An antibody Fv against an oyster death domain-containing protein

We begin with an antibody Fv that rests its three heavy-chain CDR loops, along with light-chain CDR-L1 and CDR-L3, against helices and a loop of a death domain-containing protein from Ostreidae, the oysters.

The target sequence: MAGVQTTERPPTDKELLLVSKHIGADFQLLGVGLGLTNAQIEQIRMNHSFSVQTQIFQMLIAWRNKEGRQATVKKFLEAVNDSSIDVDGEELERIFQL

The starting design: VH: QVQLVQSGAEVKKPGESLKISCKGSGYDVYDQLFGWVRQKPGKGLEWVGIIDILFIDKRYSPSFQGLVTFSADKSSSTAYLQWSSLQASDTAIYYCARVQTLEGGNTTLVWGQGTTVTVSS VL: QSVLTQPPSASGTPGQRVTISCSGGSSNIGSRPINWYQQLPATAPKLLIYNNNKRPSGVSDRFSGSKSGTSASLAISGLQSVDEADYFCAAFDTSLLIILFGGGTKLTVL

In silico complex, binder last:
């Protein structure tokens, strides 16, 4: 897994924190694209009601925890693309060092 | 286990500035919410507001908007409550609290020891 | 700033059961769990009941909570003199995005 497989690994906590700053109010589309249910996403909204950025971060942590090693940077970027959320793709590539 | 240590008691005059601190330990590195609560002498508890120190994201209770300022130092897990010009009516105990939201949207508080602020001429 | 309503005082004799009410609205108690805090004289508040009716470790089973609609109740059975304190209910308010406290109830053990 070392070397050239930078997208075939789970994102780190720090990477998820940084990415969450660039995702906006349309994050529910991304969550569904990552395989979370609407009920799971609403529970995250309830549990982190003070901050949308915290909701996004905790949603991404929950996705990674649910899928373990299968929660890869590649799958994350595919879900971003497929969900068509409003996000700066160059900034995401910079965060993941692509 | 979360621990909160607040700065010591303050005796000030009207018009002076003040910054009090709350240092947290035992927090999850990526879940650090600090709440502030005021208790005037002989009175109940009043929510001042909250700061998420990871994002420096702040939410003031409407009755405190413009009266205080929150800030934080993420590297030391420390939250601050500030006044630019104290008034006698600011005399109170100020608690910081770890804000934890559990399943079902249950928001619980673990309290610091409080900082007594006395403002008198 | 208190928007949850509690009686300002309550009393009982040792061994009796006392209840303390808390009422709010649809945006707080009606939609979110309620917590109770005990504040002994000259001390910081301490979590007594969370998630409507759950006790943290170290809290006596003499304390119980319940919630119905927009109202909640704290019950103290087997009242003891050490229970003399102020009791506050609290809930998150979904419309204001703040925590609301009740005004507090001063419990006296006669």
């Amino acid at each position: 897994m070392a070397g050239v497989q930078t997208t075939e690994r789970p994102p780190t906590d720090k990477e998820l924190l940084l990415v969450s700053k660039h995702i906006g109010a349309d994050f529910q589309l991304l969550g569904v694209g990552l395989g979370l249910t609407n009920a799971q996403i609403e529970q995250i909204r309830m549990n982190h009601s003070f901050s949308v950025q915290t909701q996004i971060f905790q949603m991404l942590i929950a996705w990674r925890n649910k899928e373990g090693r299968q929660a890869t940077v590649k799958k994350f970027l595919e879900a971003v693309n497929d969900s068509s959320i409003d996000v700066d793709g160059e900034e995401l590539e910079r965060i993941f060092q692509l | 286990q979360v621990q909160l240590v607040q700065s010591g008691a303050e005796v000030k005059k009207p018009g002076e500035s003040l910054k009090i601190s709350c240092k947290g330990s035992g927090y999850d590195v990526y879940d650090q919410l600090f709440g502030w609560v005021r208790q005037k002498p002989g009175k109940g508890l009043e929510w001042v507001g909250i700061i998420d120190i990871l994002f420096i994201d702040k939410r003031y209770s409407p009755s405190f908007q413009g009266l205080v300022t929150f800030s934080a130092d993420k590297s030391s897990s420390t939250a601050y409550l500030q006044w630019s010009s104290l008034q006698a009516s600011d005399t109170a105990i100020y608690y910081c609290a770890r804000v934890q939201t559990l399943e079902g949207g249950n928001t619980t508080l673990v309290w610091g020891q409080g900082t007594t602020v006395t403002v008198s001429s | 700033q208190s928007v949850l309503t509690q009686p300002p005082s309550a009393s009982g004799t040792p061994g009796q059961r006392v209840t303390i009410s808390c009422s709010g609205g649809s945006s707080n108690i009606g939609s979110r769990p309620i917590n109770w805090y005990q504040q002994l004289p000259a001390t910081a508040p301490k979590l007594l009941i969370y998630n409507n009716n759950k006790r943290p470790s170290g809290v006596s089973d003499r304390f119980s909570g319940s919630k119905s609609g927009t109202s909640a109740s704290l019950a103290i059975s087997g009242l003891q003199s050490v229970d003399e304190a102020d009791y506050f209910c609290a809930a998150f308010d979904t419309s204001l995005l703040i925590i609301l406290f009740g005004g507090g109830t001063k419990l006296t053990v006669l």

HC and LC mark the binder's heavy- and light-chain residues, numbered sequentially along each chain; unmarked residues are the target's. Every structure and outcome here comes from computation rather than measurement.

On the target's loop, F50 is surrounded by HC W47, HC I50, HC T107, LC F92 and LC I99. On the helices, HC F55 lies across L17, K21, Q53, T54 and F57.

Our first mutant is LC L97->G, removing a CDR-L3 side chain that grazes S49 and F50. Once it is introduced, the predicted interaction is essentially unaltered. Glycine still brushes F50, so the leucine probably contributes little. The parent sequence, our best so far, stays.

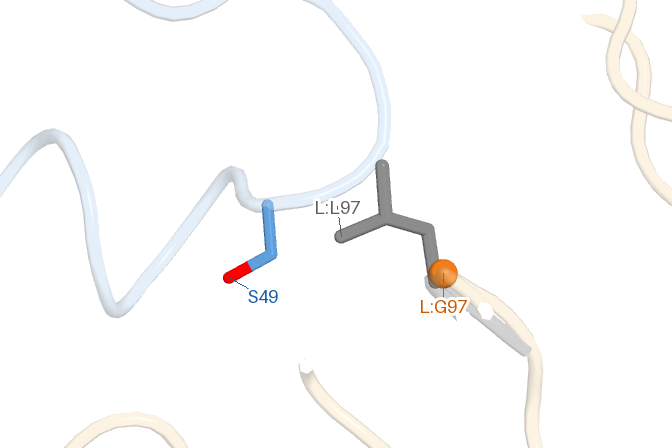
LC L97->G beside target S49, with the old side chain gray, the new one orange and target residues blue. Here and below, any dashes link polar atoms that lie close in one sampled model; only those that persist from model to model count as bonds in the text.

Next come HC D57->N and LC F92->L. The aspartate hydrogen-bonds to S51, and the phenylalanine rests on S49 and F50. With these mutations, the modelled hold tightens, and both enter the parent sequence. Asparagine bonds to Q53 as well as S51, while leucine keeps the F50 contact. The added bond may help, but we cannot separate the mutations.

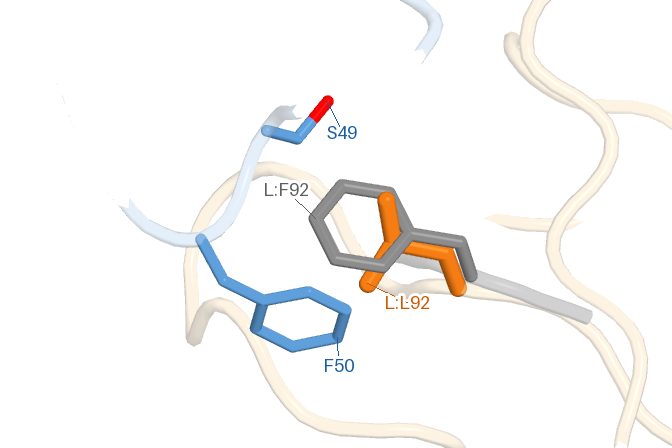
LC F92->L beside target S49 and F50.

HC L33->E replaces a CDR-H1 leucine that just reaches F50. This mutant's predicted grip is tighter than before, so we keep it. Glutamate only skims H48, F50 and T54, but HC W47 and HC I99 settle against F50 again, and HC R59 bonds to its backbone. The benefit may therefore come through better-seated neighbours.

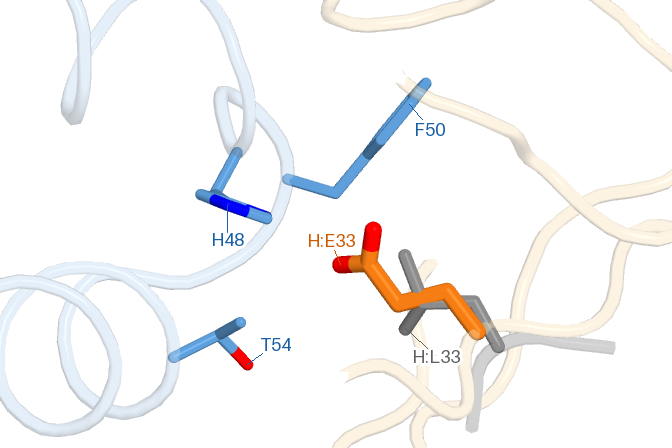
HC L33->E beside target H48, F50 and T54.

Now take LC L92->E, where the leucine lies against F50. Against the parent sequence, this mutant loses heavily on predicted affinity and is dropped. No reliable pose emerges. A likely reason is the cost of burying a charge in the nonpolar cluster around F50.

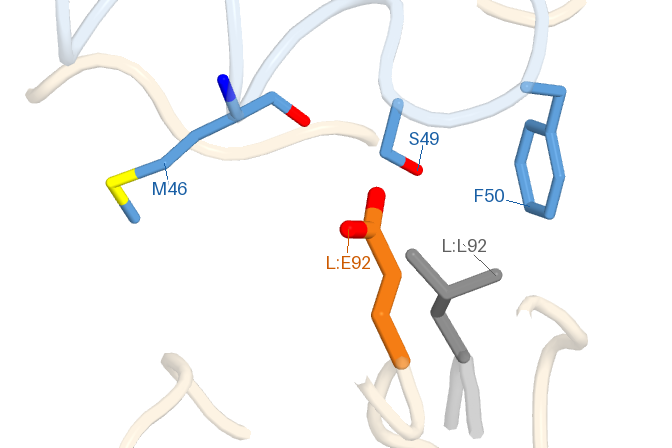
LC L92->E with target M46, S49 and F50.

We pair HC L54->G with HC G105->A. The leucine leans on F57, and the glycine lightly meets Q43, M46 and N47. Once both are introduced, the computed interaction weakens sharply, and neither is kept. The new glycine merely grazes L17, and alanine skims Q43 and N47. Despite some new contacts elsewhere, HC Y30 loses its bond to D13. Lost nonpolar packing or a constrained CDR-H3 backbone could be responsible.

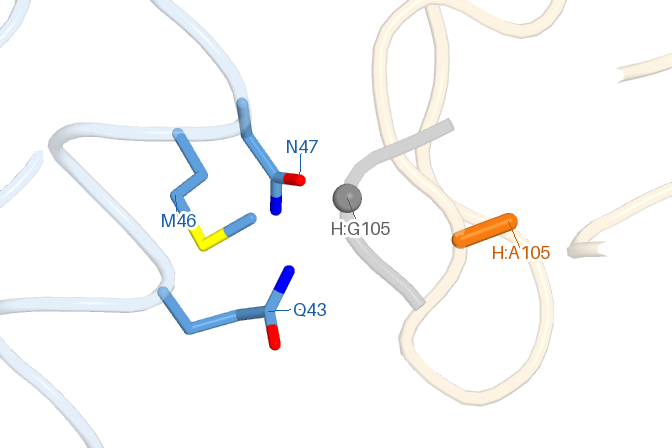
HC G105->A beside target Q43, M46 and N47.

Consider HC G104->S with LC L97->D. The glycine brushes Q43 and M46, the leucine S49 and F50. With this pair, the predicted hold loosens, so the parent sequence stands. Serine presses on Q43, aspartate skims F50, and LC R32 loses its bond to S49. Perhaps CDR-H3 needs glycine's flexibility here, or charge is unwelcome on this side of F50.

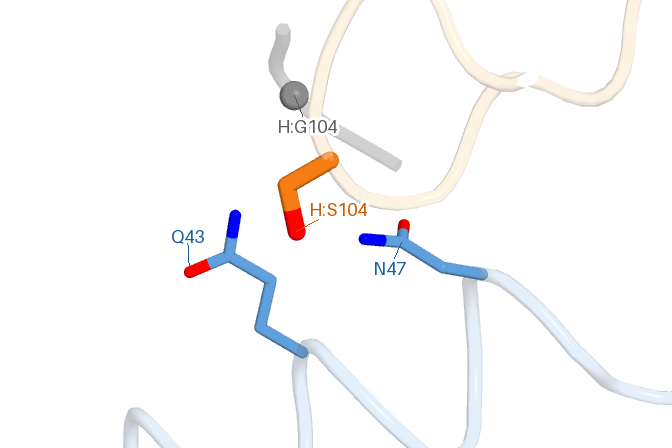
HC G104->S beside target Q43 and N47.

HC E33->L restores the original leucine, alongside LC I99->M. The glutamate skims H48, F50 and T54, and the isoleucine sits against F50. The mutant's modelled grip is looser than before, and we discard it. Leucine only grazes F50, methionine finds no lasting contact, and HC W47 and HC R59 let go of F50. That mirrors the earlier glutamate result, although methionine may share the blame.

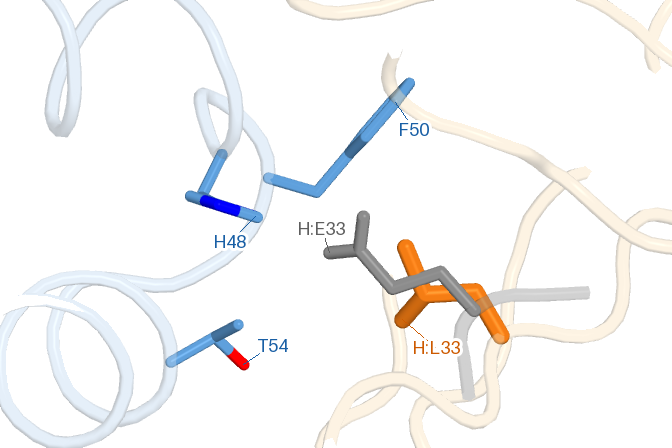
HC E33->L beside target H48, F50 and T54.

Next are HC Y30->R and HC I50->Y. The original tyrosine hydrogen-bonds to D13 and lies against D13, F57 and I61, with its backbone bonded to Q58; the isoleucine contacts F50. Against the parent sequence, this mutant wins on predicted affinity and replaces it. Arginine forms a salt bridge with D13 and retains F57 and Q58, though it approaches the like-charged R64. The new tyrosine covers F50 and S51, and HC E33 now bonds to H48 and rests on T54. Charge pairing and fuller packing may both contribute.

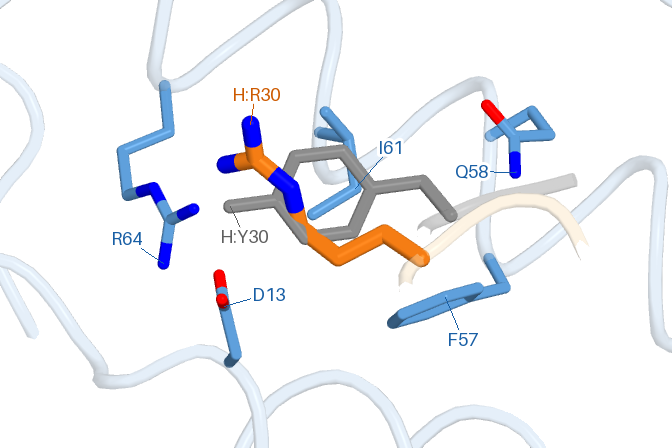
HC Y30->R among target D13, F57, Q58, I61 and R64.

HC R30->E reverses the charge facing D13, while LC L97->V shortens the leucine grazing S49 and F50. Once these are introduced, the predicted interaction weakens, and we keep neither. Glutamate rests on Q58 and the salt bridge is gone, although valine now packs against F50. Repulsion from D13 is a plausible cause, but it is not tested alone.

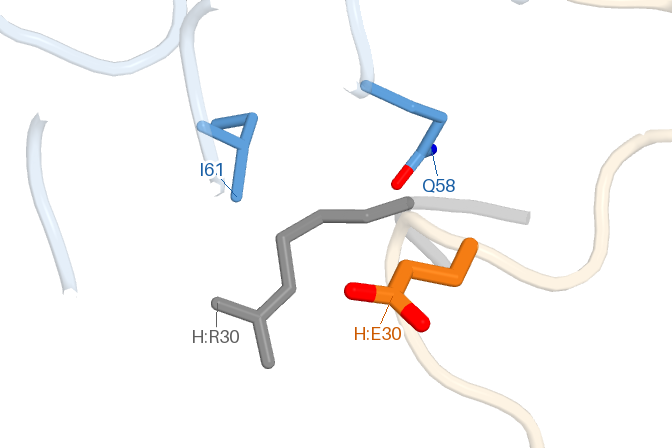
HC R30->E beside target Q58 and I61, with the old binder laid onto the new pose.

In CDR-H2 we have HC D52->N and HC F55->L. The aspartate bonds to T54, and the ring spans L17, S20, K21, Q53 and F57. With these mutations, the computed hold loosens greatly, leaving the parent sequence in place. Asparagine keeps the T54 bond, but leucine covers only L17, Q53 and T54. The pose shifts, and HC R30 leaves D13 and F57. This suggests that the broad ring helps position the binder, though the lost charge could matter too.

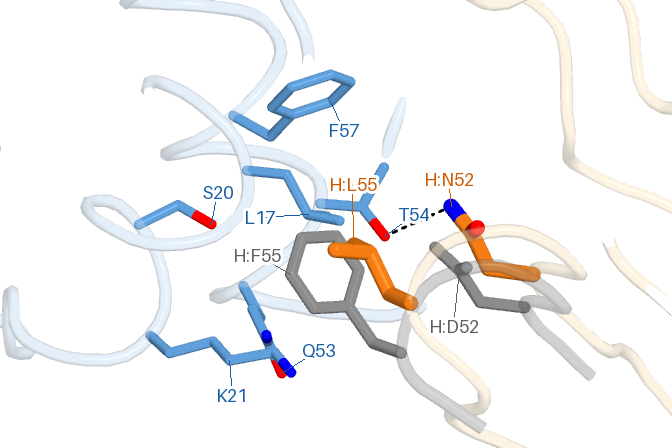
HC F55->L and HC D52->N among target L17, S20, K21, Q53, T54 and F57.

HC T101->N and LC L92->P change residues that lie against N47 and F50, respectively. The mutant's predicted grip is far looser than before, and it is set aside. There is no dependable pose to inspect. Proline may distort CDR-L3, or asparagine may fit poorly against N47.

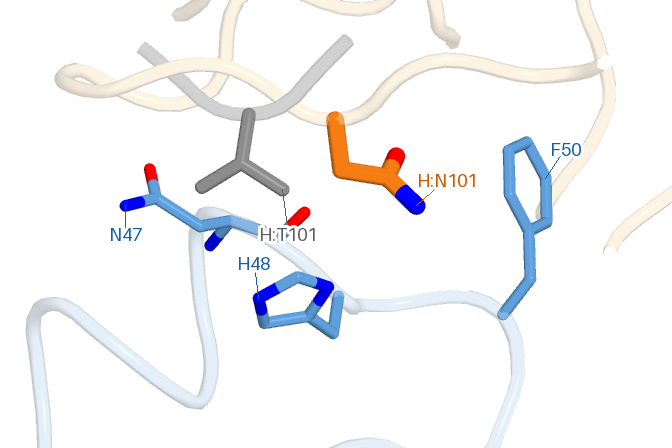
HC T101->N with target N47, H48 and F50.

HC G104->N comes alone, at the glycine brushing Q43 and M46. Against the parent sequence, it loses on predicted affinity and is dropped. Asparagine only skims Q43, M46 and N47, while HC R30 trades packing against D13 for I61. These contacts explain little, but a backbone preference for glycine would fit the serine mutant too.

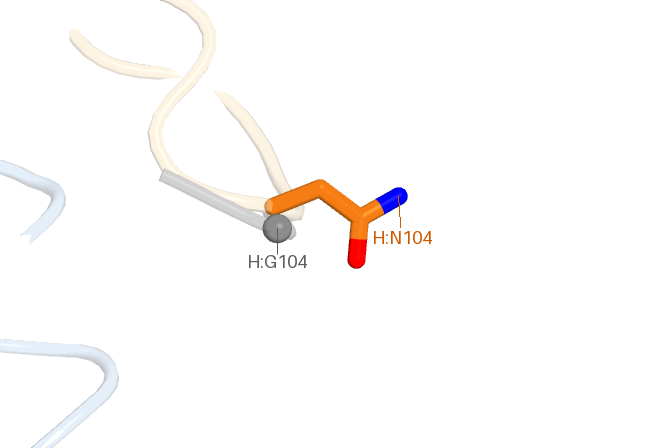
HC G104->N, with no target residue close enough to be drawn.

HC E33->Y replaces the glutamate that bonds to H48 and rests on T54. Once it is introduced, the modelled interaction weakens drastically, and the parent sequence remains. The binder cannot be placed with confidence. A site that accepts leucine and favors glutamate may lack room for a ring.

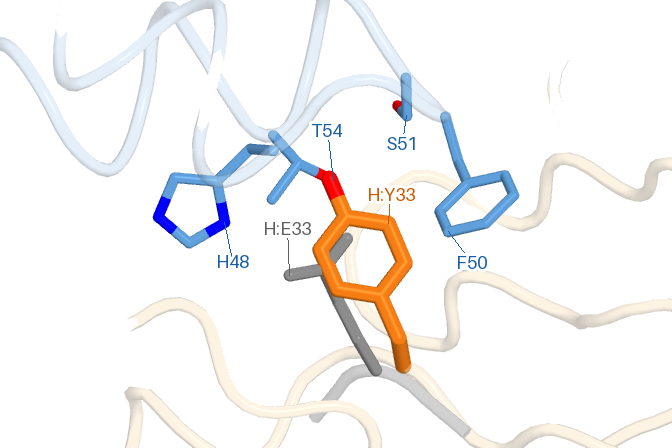
HC E33->Y laid onto the earlier design's pose, beside target H48, F50, S51 and T54.

In CDR-H3, HC E103->G accompanies HC T107->I. The glutamate just reaches Q43, and the threonine now only grazes M46 and F50. With this pair, the predicted hold tightens, and both are carried forward. Glycine brushes Q43 and N47, isoleucine fits against N47 and F50, and HC V99 joins in at F50. Better nonpolar enclosure seems likely to help, though added loop flexibility could too.

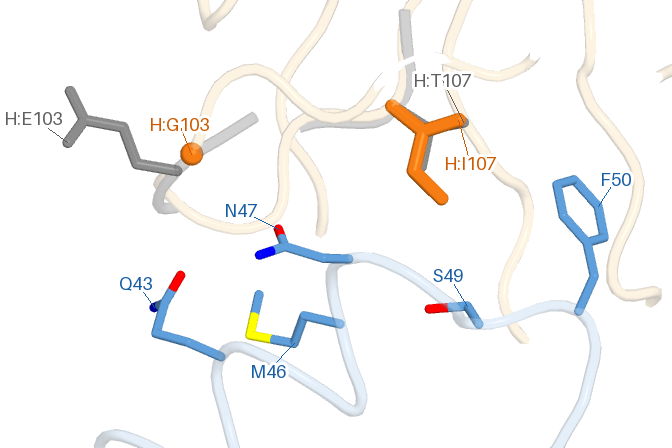
HC T107->I and HC E103->G among target Q43, M46, N47, S49 and F50.

Now consider HC I56->D and HC N106->D. The isoleucine has no persistent target contact, and the asparagine lightly meets N47. This mutant's computed grip is tighter than before, and it becomes the parent sequence. HC D56 still makes no steady contact, HC D106 skims M46 and N47, and HC G105 loses a backbone bond to N47. The contacts do not explain the gain.

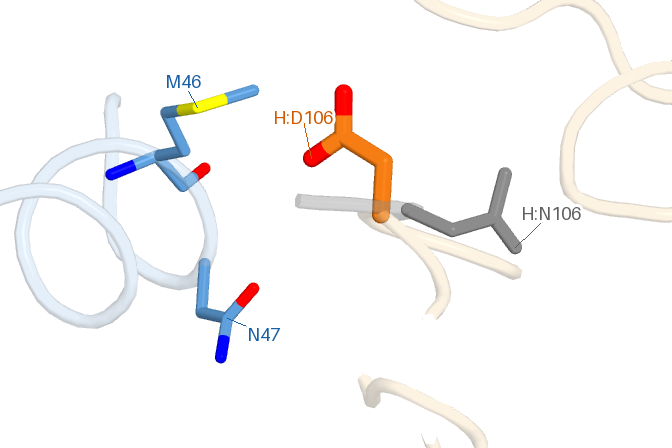
HC N106->D beside target M46 and N47.

That is our best design overall, with a confidently modelled interface and far stronger predicted binding than the start. It carries HC Y30->R, HC L33->E, HC I50->Y, HC I56->D, HC D57->N, HC E103->G, HC N106->D, HC T107->I and LC F92->L.

Its sequence: VH: QVQLVQSGAEVKKPGESLKISCKGSGYDVRDQEFGWVRQKPGKGLEWVGYIDILFDNKRYSPSFQGLVTFSADKSSSTAYLQWSSLQASDTAIYYCARVQTLGGGDITLVWGQGTTVTVSS VL: QSVLTQPPSASGTPGQRVTISCSGGSSNIGSRPINWYQQLPATAPKLLIYNNNKRPSGVSDRFSGSKSGTSASLAISGLQSVDEADYFCAALDTSLLIILFGGGTKLTVL

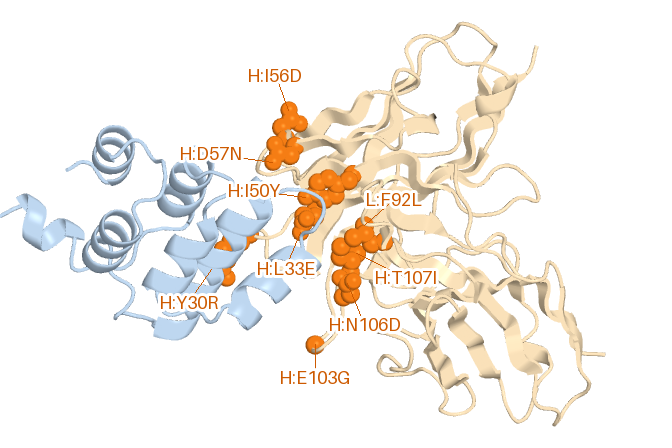
The whole final complex, with the target pale blue, the binder pale orange and side chains that differ from the start as orange spheres.

So what does this target want? The predictions favor a largely nonpolar enclosure for F50, built from HC W47, HC Y50, HC V99, HC I107, LC L92 and LC I99. They favor a leucine and a broad ring, HC L54 and HC F55, over L17 and F57. Around these patches they favor matched polar partners: positive HC R30 for D13, and hydrogen bonds from HC E33 to H48, HC D52 to T54, and HC N57 to S51 and Q53.

Single mutations argue against an acid at LC 92, a bulky ring at HC 33 and asparagine in place of HC G104. With less certainty, because the mutations come in pairs, the predictions also disfavor shrinking HC L54 or HC F55, an acid at HC 30 and proline at LC 92.